Researcher: The target is preprotein translocase subunit SecB, from unclassified Candidatus Bathyarchaeota.

Target sequence: MMMVPEDAIRVKLLNVAGTRLIGEDAADAQPEFDVKVKLEEIERRTGEAVFNFKMTVNTKPSVVRFDVNGIVNVSGGSEYIEKILQPDPDTKVPSILHRIYQQAFLSFFLLSGIINAPPPPPDLISSSVKSELVQPSEGEEPSK

Starting binder: SSEELKLKVITPPPADEEMAKEMEKKVEKVLDILKKQYPDAEFKVTPSEDPENRVEYEFEFKEK

Computed backbone of the complex, before any changes:
Amino acid sequence: MMMVPEDAIRVKLLNVAGTRLIGEDAADAQPEFDVKVKLEEIERRTGEAVFNFKMTVNTKPSVVRFDVNGIVNVSGGSEYIEKILQPDPDTKVPSILHRIYQQAFLSFFLLSGIINAPPPPPDLISSSVKSELVQPSEGEEPSK
Amino acid sequence: SSEELKLKVITPPPADEEMAKEMEKKVEKVLDILKKQYPDAEFKVTPSEDPENRVEYEFEFKEK
């Protein structure tokens, strides 16, 4: 069995934002987090696919929001690319989304410290914590 | 290819001058951490105050 190389999915963050929507509260111990992801394939070549993505993490209740967008380069054949877009049977989340969050976590953590907000946990995407995820959609129209 | 990353913080203004100074220290700490992660990058930190009563910091860096 061939193992998936870790460097086959390369995430590049372009913009990361941490926004406090409401004035500072007394520290809430552990808010729930709502995660939404939009993923769009923008290029396909022999042995490579390129995606852009947008991920939004909101607290419940809505006090803080984190946003990230960027690019993912995937090296591999069509079979591999399809595999990483499929939900993992154990986590229910495509591995490409896990890789995106891994890259974004440090930025979310740093920004949360500035705005006195609890950071989303490092295992948010891969944990058993329930999150609402927007499924990648086929045939979504290109942006303007 | 050259790469740019922008990190942004947007928040209501600190309640008083002491809290504002604490936020500035946290921004400096974040910049120090980013410099360790990207030692060859050029960094700009641009504070901005939106007339709509929001405080904004933007960290922009570009790898050489």
């Amino acid at each position: 069995m061939m193992m998936v190389p870790e460097d086959a999915i390369r995430v590049k963050l372009l913009n990361v934002a941490g926004t406090r929507l409401i004035g500072e509260d007394a520290a809430d111990a552990q808010p729930e987090f709502d995660v939404k992801v939009k993923l769009e394939e923008i290029e396909r070549r022999t042995g490579e696919a390129v995606f852009n993505f947008k991920m939004t993490v909101n607290t419940k209740p809505s006090v803080v929001r984190f946003d990230v967008n960027g690019i993912v380069n995937v090296s591999g054949g069509s079979e591999y690319i399809e595999k990483i877009l499929q939900p993992d049977p154990d986590t229910k989340v495509p591995s490409i989304l896990h890789r995106i969050y891994q890259q974004a976590f440090l930025s979310f953590f740093l920004l949360s410290g500035i705005i006195n907000a609890p950071p989303p946990p490092p295992d948010l995407i891969s944990s058993s914590v329930k999150s609402e995820l927007v499924q990648p959609s086929e045939g979504e129209e290109p942006s303007k | 290819s050259s790469e740019e990353l922008k990190l942004k913080v947007i928040t209501p203004p600190p309640a008083d001058e002491e809290m504002a100074k604490e936020m500035e220290k946290k921004v400096e700490k974040v910049l120090d951490i980013l410099k360790k992660q990207y030692p060859d990058a050029e960094f700009k930190v641009t504070p901005s105050e939106d007339p709509e009563n929001r405080v904004e910091y933007e960290f922009e860096f570009k790898e050489k």

Modeller: All structures and binding effects here, however plausible, are computed rather than measured.

Researcher: Binder V9, on the first strand, rests against target L111 and I114. What does V9A do?

Modeller: Predicted binding is improved, and V9A becomes the baseline. Alanine keeps only the contact with target I114. A smaller side chain may let the strand settle more comfortably beside the target helix.

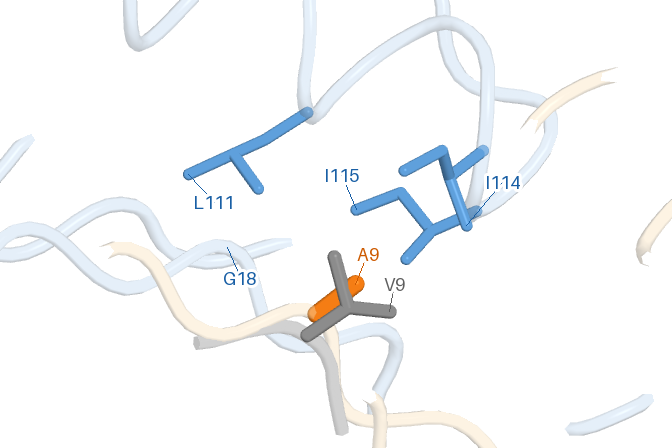
V9A beside target L111, I114 and I115, with the old side chain gray, the new one orange and target residues blue. Here and below, any dashes link polar atoms that lie close in one sampled model; some don't hold up in repeat predictions, and the text doesn't count them.

Researcher: Binder E3 forms a salt bridge with target K12. What about E3H?

Modeller: Predicted binding is unchanged, so the baseline stays. Histidine still touches target K12 and hydrogen-bonds to the backbone of L13, perhaps offsetting the lost salt bridge.

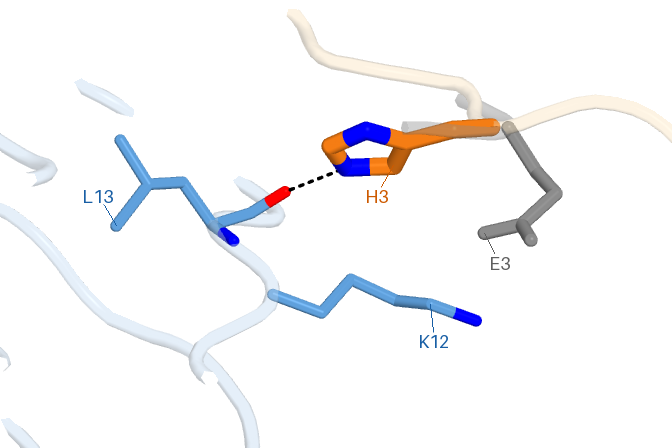
E3H with target K12 and L13.

Researcher: Next is L7V/A9V/K26L. Binder L7 touches target S107, A9 and K26 meet target I114, and K26 hydrogen-bonds to the backbone of target G113.

Modeller: The calculation strongly disfavors this variant and finds no reliable placement for it. It reverses the helpful V9A, shortens residue 7 and removes a hydrogen-bond donor, but those effects cannot be separated.

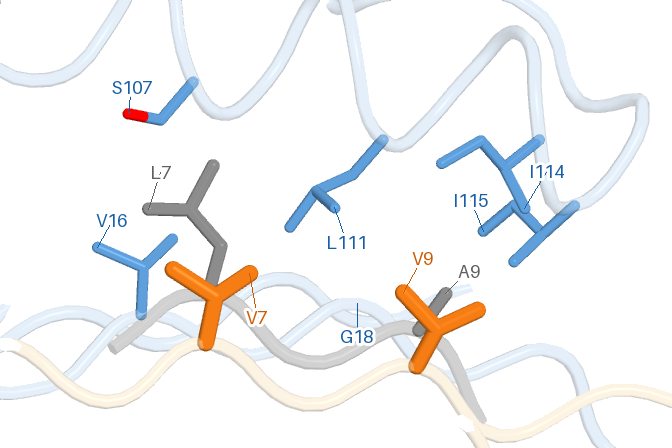
A9V and L7V near target S107, L111 and I114.

Researcher: And E3H/N53G? Binder E3 pairs with target K12, while N53, on the third strand, has no lasting target contact.

Modeller: It performs like the baseline in silico and is not kept. H3 lies against target K12, G53 makes no steady contact, and binder M23 replaces V27 against target I114.

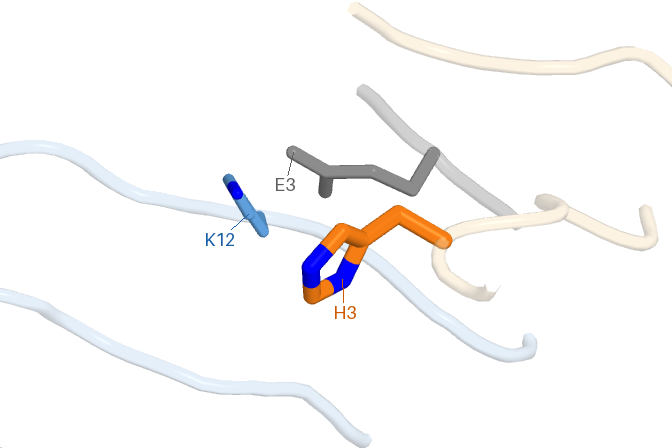
E3H near target K12, with the old binder laid onto the new pose.

Researcher: E3H/A20L/N53G takes that pair and also changes binder A20, a helix residue with no steady target contact. How does it fare?

Modeller: It outperforms the baseline in silico, and all three mutations carry forward. H3 touches target K12 and hydrogen-bonds to the L13 backbone. Since the pair alone is neutral, A20L appears decisive in this combination, although L20 gains no steady target contact to explain why.

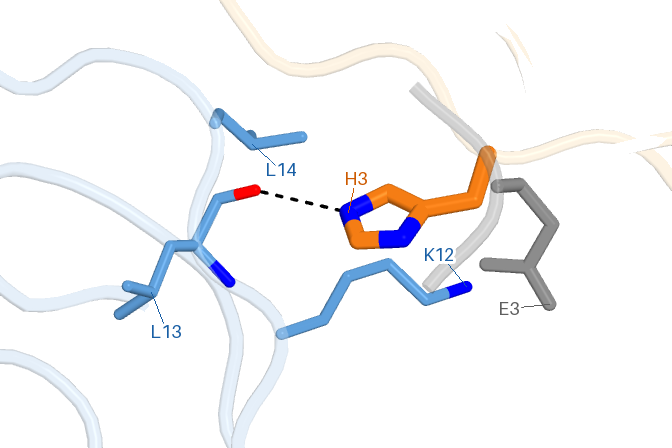
E3H with target K12, L13 and L14.

Researcher: What about K8I/T11N/E60P? Binder K8 makes backbone hydrogen bonds with target V16 and G18 and touches A17. Binder T11 meets target I115, and E60 has no regular target partner.

Modeller: Predicted binding is greatly reduced. I8 and N11 preserve those contacts, though binder K26 loses its bond to target G113. Proline lacks a backbone NH and might disturb the binder's third strand, but this variant doesn't isolate it.

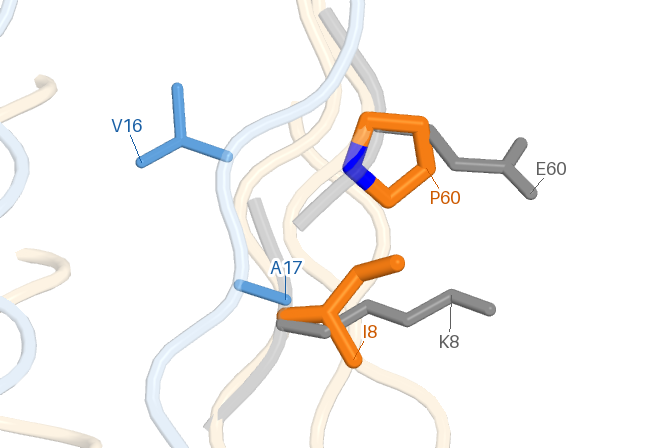
K8I and E60P, shown with target V16 and A17.

Researcher: K6N/K8M/K26I changes three lysines. The backbones of K6 and K8 pair with target L14, V16 and G18, while K26 engages target G113 and I114.

Modeller: The calculation shows no clear preference, and the baseline stands. The strand pairing survives, as it uses backbone atoms. I26 trades the hydrogen bond for packing against target G113 and still touches I114.

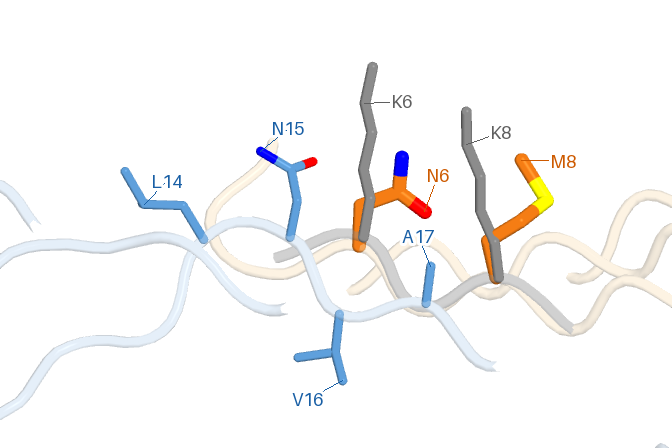
K8M and K6N along target L14 to A17.

Researcher: Binder A9 sits against target I114. What happens with A9R?

Modeller: It is predicted to impair binding severely, and no dependable pose emerges. With alanine also preferred to valine, the likely explanation is a tight hydrophobic space that cannot take a long, charged side chain.

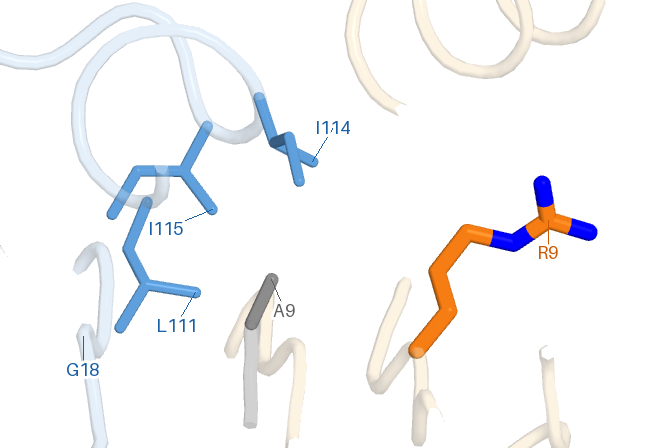
A9R laid onto the earlier design's pose, near target L111, I114 and I115.

Researcher: Binder F59 reaches target I114 from the third strand. How about F59E?

Modeller: That underperforms by a wide margin in silico. Glutamate makes no steady target contact. Replacing the aromatic ring with a charge probably disrupts the hydrophobic cluster around target I114, and possibly the binder's own core.

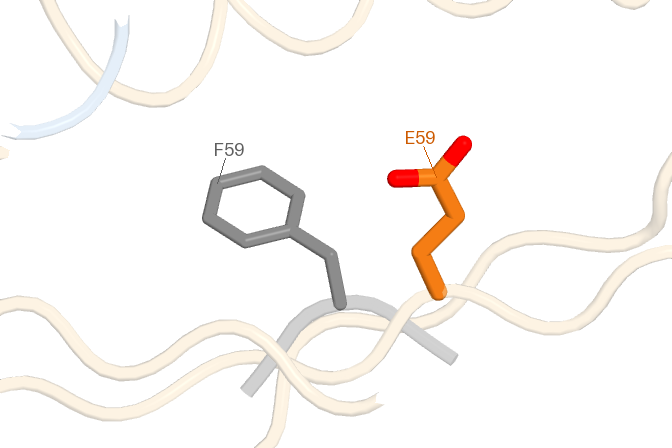
F59E, with the old binder laid onto the new pose and no target residue close enough to draw.

Researcher: What does K8I do alone? That lysine pairs with target V16 and G18 and lies against A17.

Modeller: Predicted binding is unchanged, so lysine stays. Isoleucine keeps all those contacts, suggesting that the backbone matters more than the side chain here.

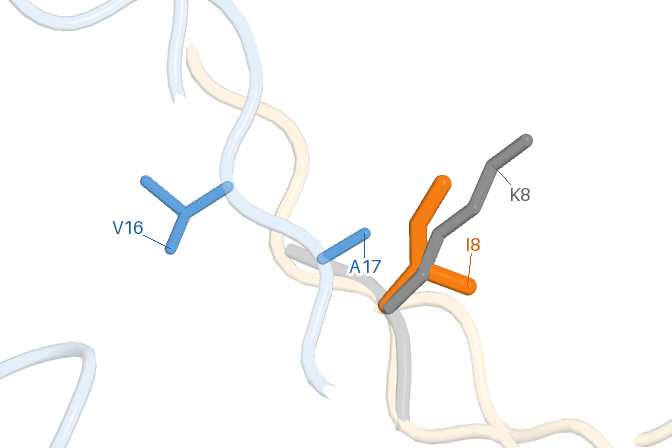
K8I beside target V16 and A17.

Researcher: Consider I10E/P12K/K26S. Binder I10 pairs with target G18 and R20 and touches T19. P12 meets target R20 and G23, and K26 engages target G113 and I114.

Modeller: It is heavily disfavored by the calculation. E10 and S26 keep the old contacts, and new hydrogen bonds join E10 to target T19 and binder K12 to the target R20 backbone. However, that lysine approaches positively charged target R65, and binder T11 loses target I115. Repulsion or the loss of proline's rigidity could contribute.

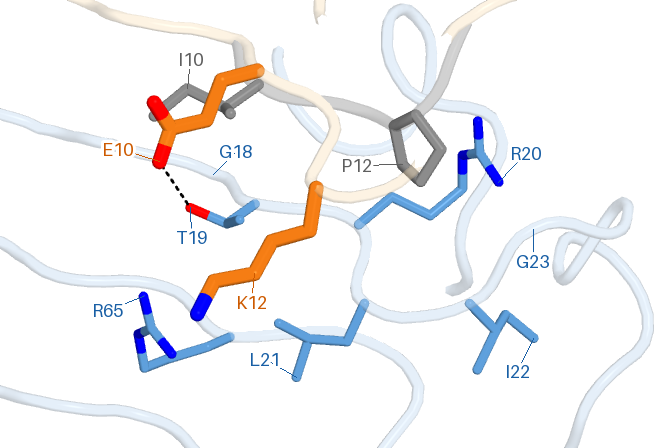
I10E and P12K near target T19, R20, L21 and R65.

Researcher: And E4G/K6G/I10T? Binder E4 grazes target L13 and L14, while K6 and I10 pair with the target strand.

Modeller: It comes out level in silico and is not adopted. The backbone pairing persists and T10 still touches target T19, which may explain the tolerance despite lost contacts with target L13 and A17.

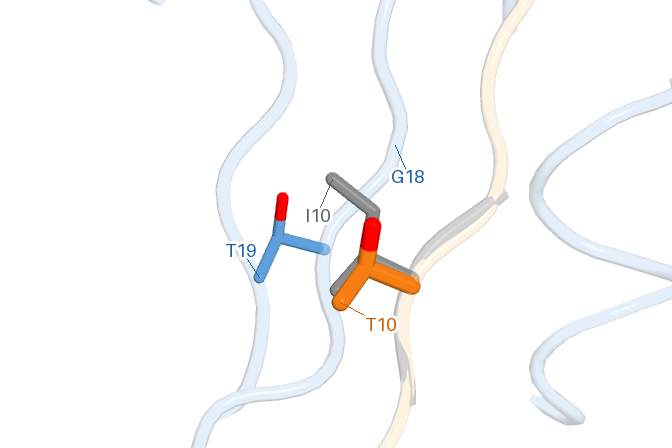
I10T with target G18 and T19.

Researcher: Binder T11 leans on target I115. What does T11N do by itself?

Modeller: Predicted binding is unchanged, and threonine remains. Asparagine keeps that contact and hydrogen-bonds to the backbone of target I114, while binder K26 loses its bond to target G113. The changes may roughly cancel.

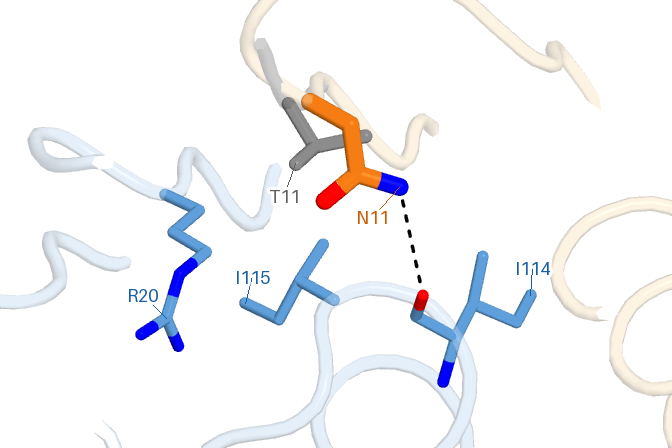
T11N among target R20, I114 and I115.

Researcher: Binder P12, in the loop after the first strand, contacts target R20 and G23. What about P12I?

Modeller: Predicted binding is sharply reduced. Isoleucine gains a backbone hydrogen bond to target R20 but loses proline's packing, and binder T11 and I33 lose target I115 and L110, respectively. Proline probably holds a loop shape worth more than the added bond, which also fits the variant containing P12K.

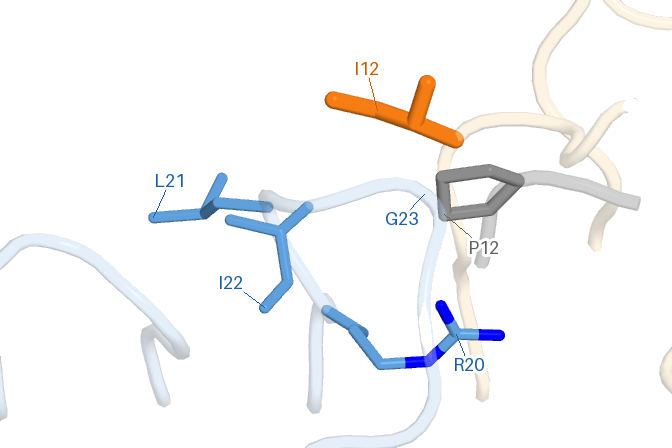
P12I beside target R20 to G23.

Researcher: How does E4L/P47K fare? Binder E4 only brushes target L13 and L14, and P47, on the second strand, has no stable target contact.

Modeller: The calculation favors it, making it the new baseline. L4 just grazes target L14, and K47 finds no steady partner. Binder T11 gains target R20, while H3 loses its bond to target L13. These contacts don't explain the gain, and neither mutation can be credited alone.

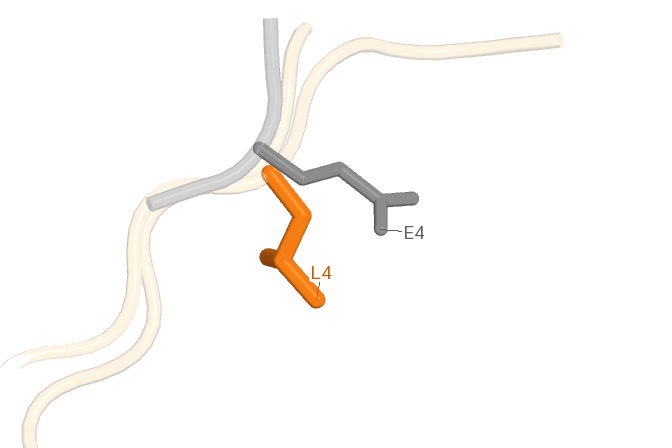
E4L, with no target residue close enough to draw.

Researcher: What about K8I/T11N/E63I? Binder K8 pairs with the target strand, T11 touches target R20 and I115, and E63 makes no consistent target contact.

Modeller: Predicted binding is unchanged, so the baseline holds. I8 keeps the pairing, and N11 swaps its contact with target R20 for a hydrogen bond to the I114 backbone. Tolerance of K8I/T11N here points to E60P as the likely problem in K8I/T11N/E60P, though the backgrounds differ.

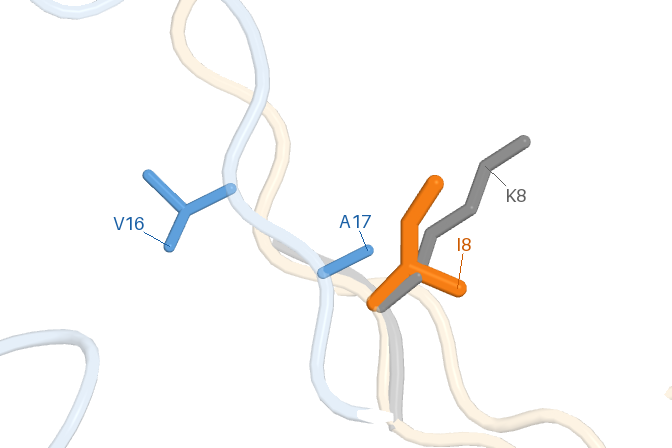
K8I with target V16 and A17.

Researcher: Binder V27 touches target I114 from the helix. What does V27I do?

Modeller: It is predicted to impair binding. I27 still reaches target I114, but binder T11 loses target R20 and I115, and I33 loses target L110, despite new contacts elsewhere. The extra carbon may nudge closely fitted surfaces apart.

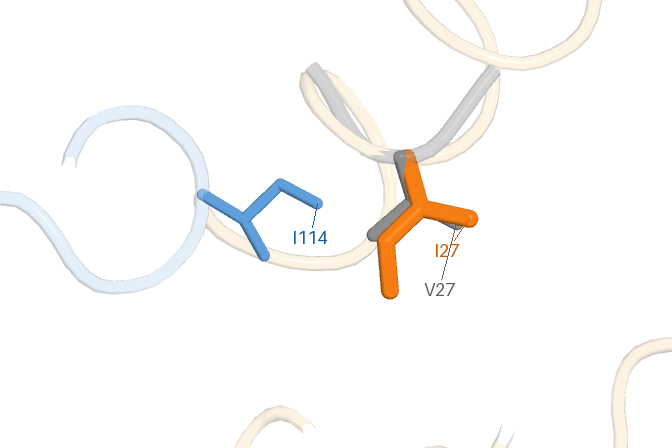
V27I against target I114.

Researcher: Which design is best overall?

Modeller: The one carrying E3H/E4L/V9A/A20L/P47K/N53G, whose predicted binding is greatly improved over the start, with a confidently modelled interface.

Final binder: SSHLLKLKAITPPPADEEMLKEMEKKVEKVLDILKKQYPDAEFKVTKSEDPEGRVEYEFEFKEK

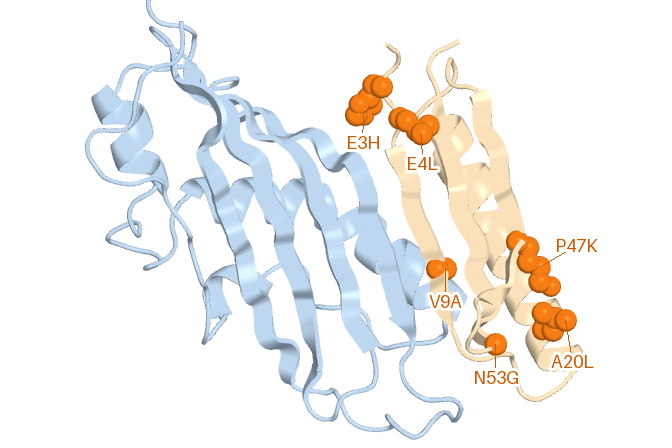
The final complex, with the target pale blue, the binder pale orange and side chains that differ from the start as orange spheres.

Researcher: What does this target want from a binder?

Modeller: The predictions favor a strand whose residues 6, 8 and 10 pair through their backbones with target L14, V16, G18 and R20. Their side chains can vary. Alongside, binder L5 covers target L13 and L14, and L7 meets target S107 and L111.

They also favor a snug, mostly hydrophobic surface over target L110 and I114, built from binder A9, M23, V27, V30, I33, L34 and F59. Keep position 9 small, valine at 27, phenylalanine at 59 and proline at 12. Leucine at 20 appears to help indirectly, while the K26 hydrogen bond seems dispensable.

The calculations argue against charge at 9 or 59, added bulk at 9 or 27, and probably proline at 60. An extra hydrogen bond alone is no reason to expect tighter binding.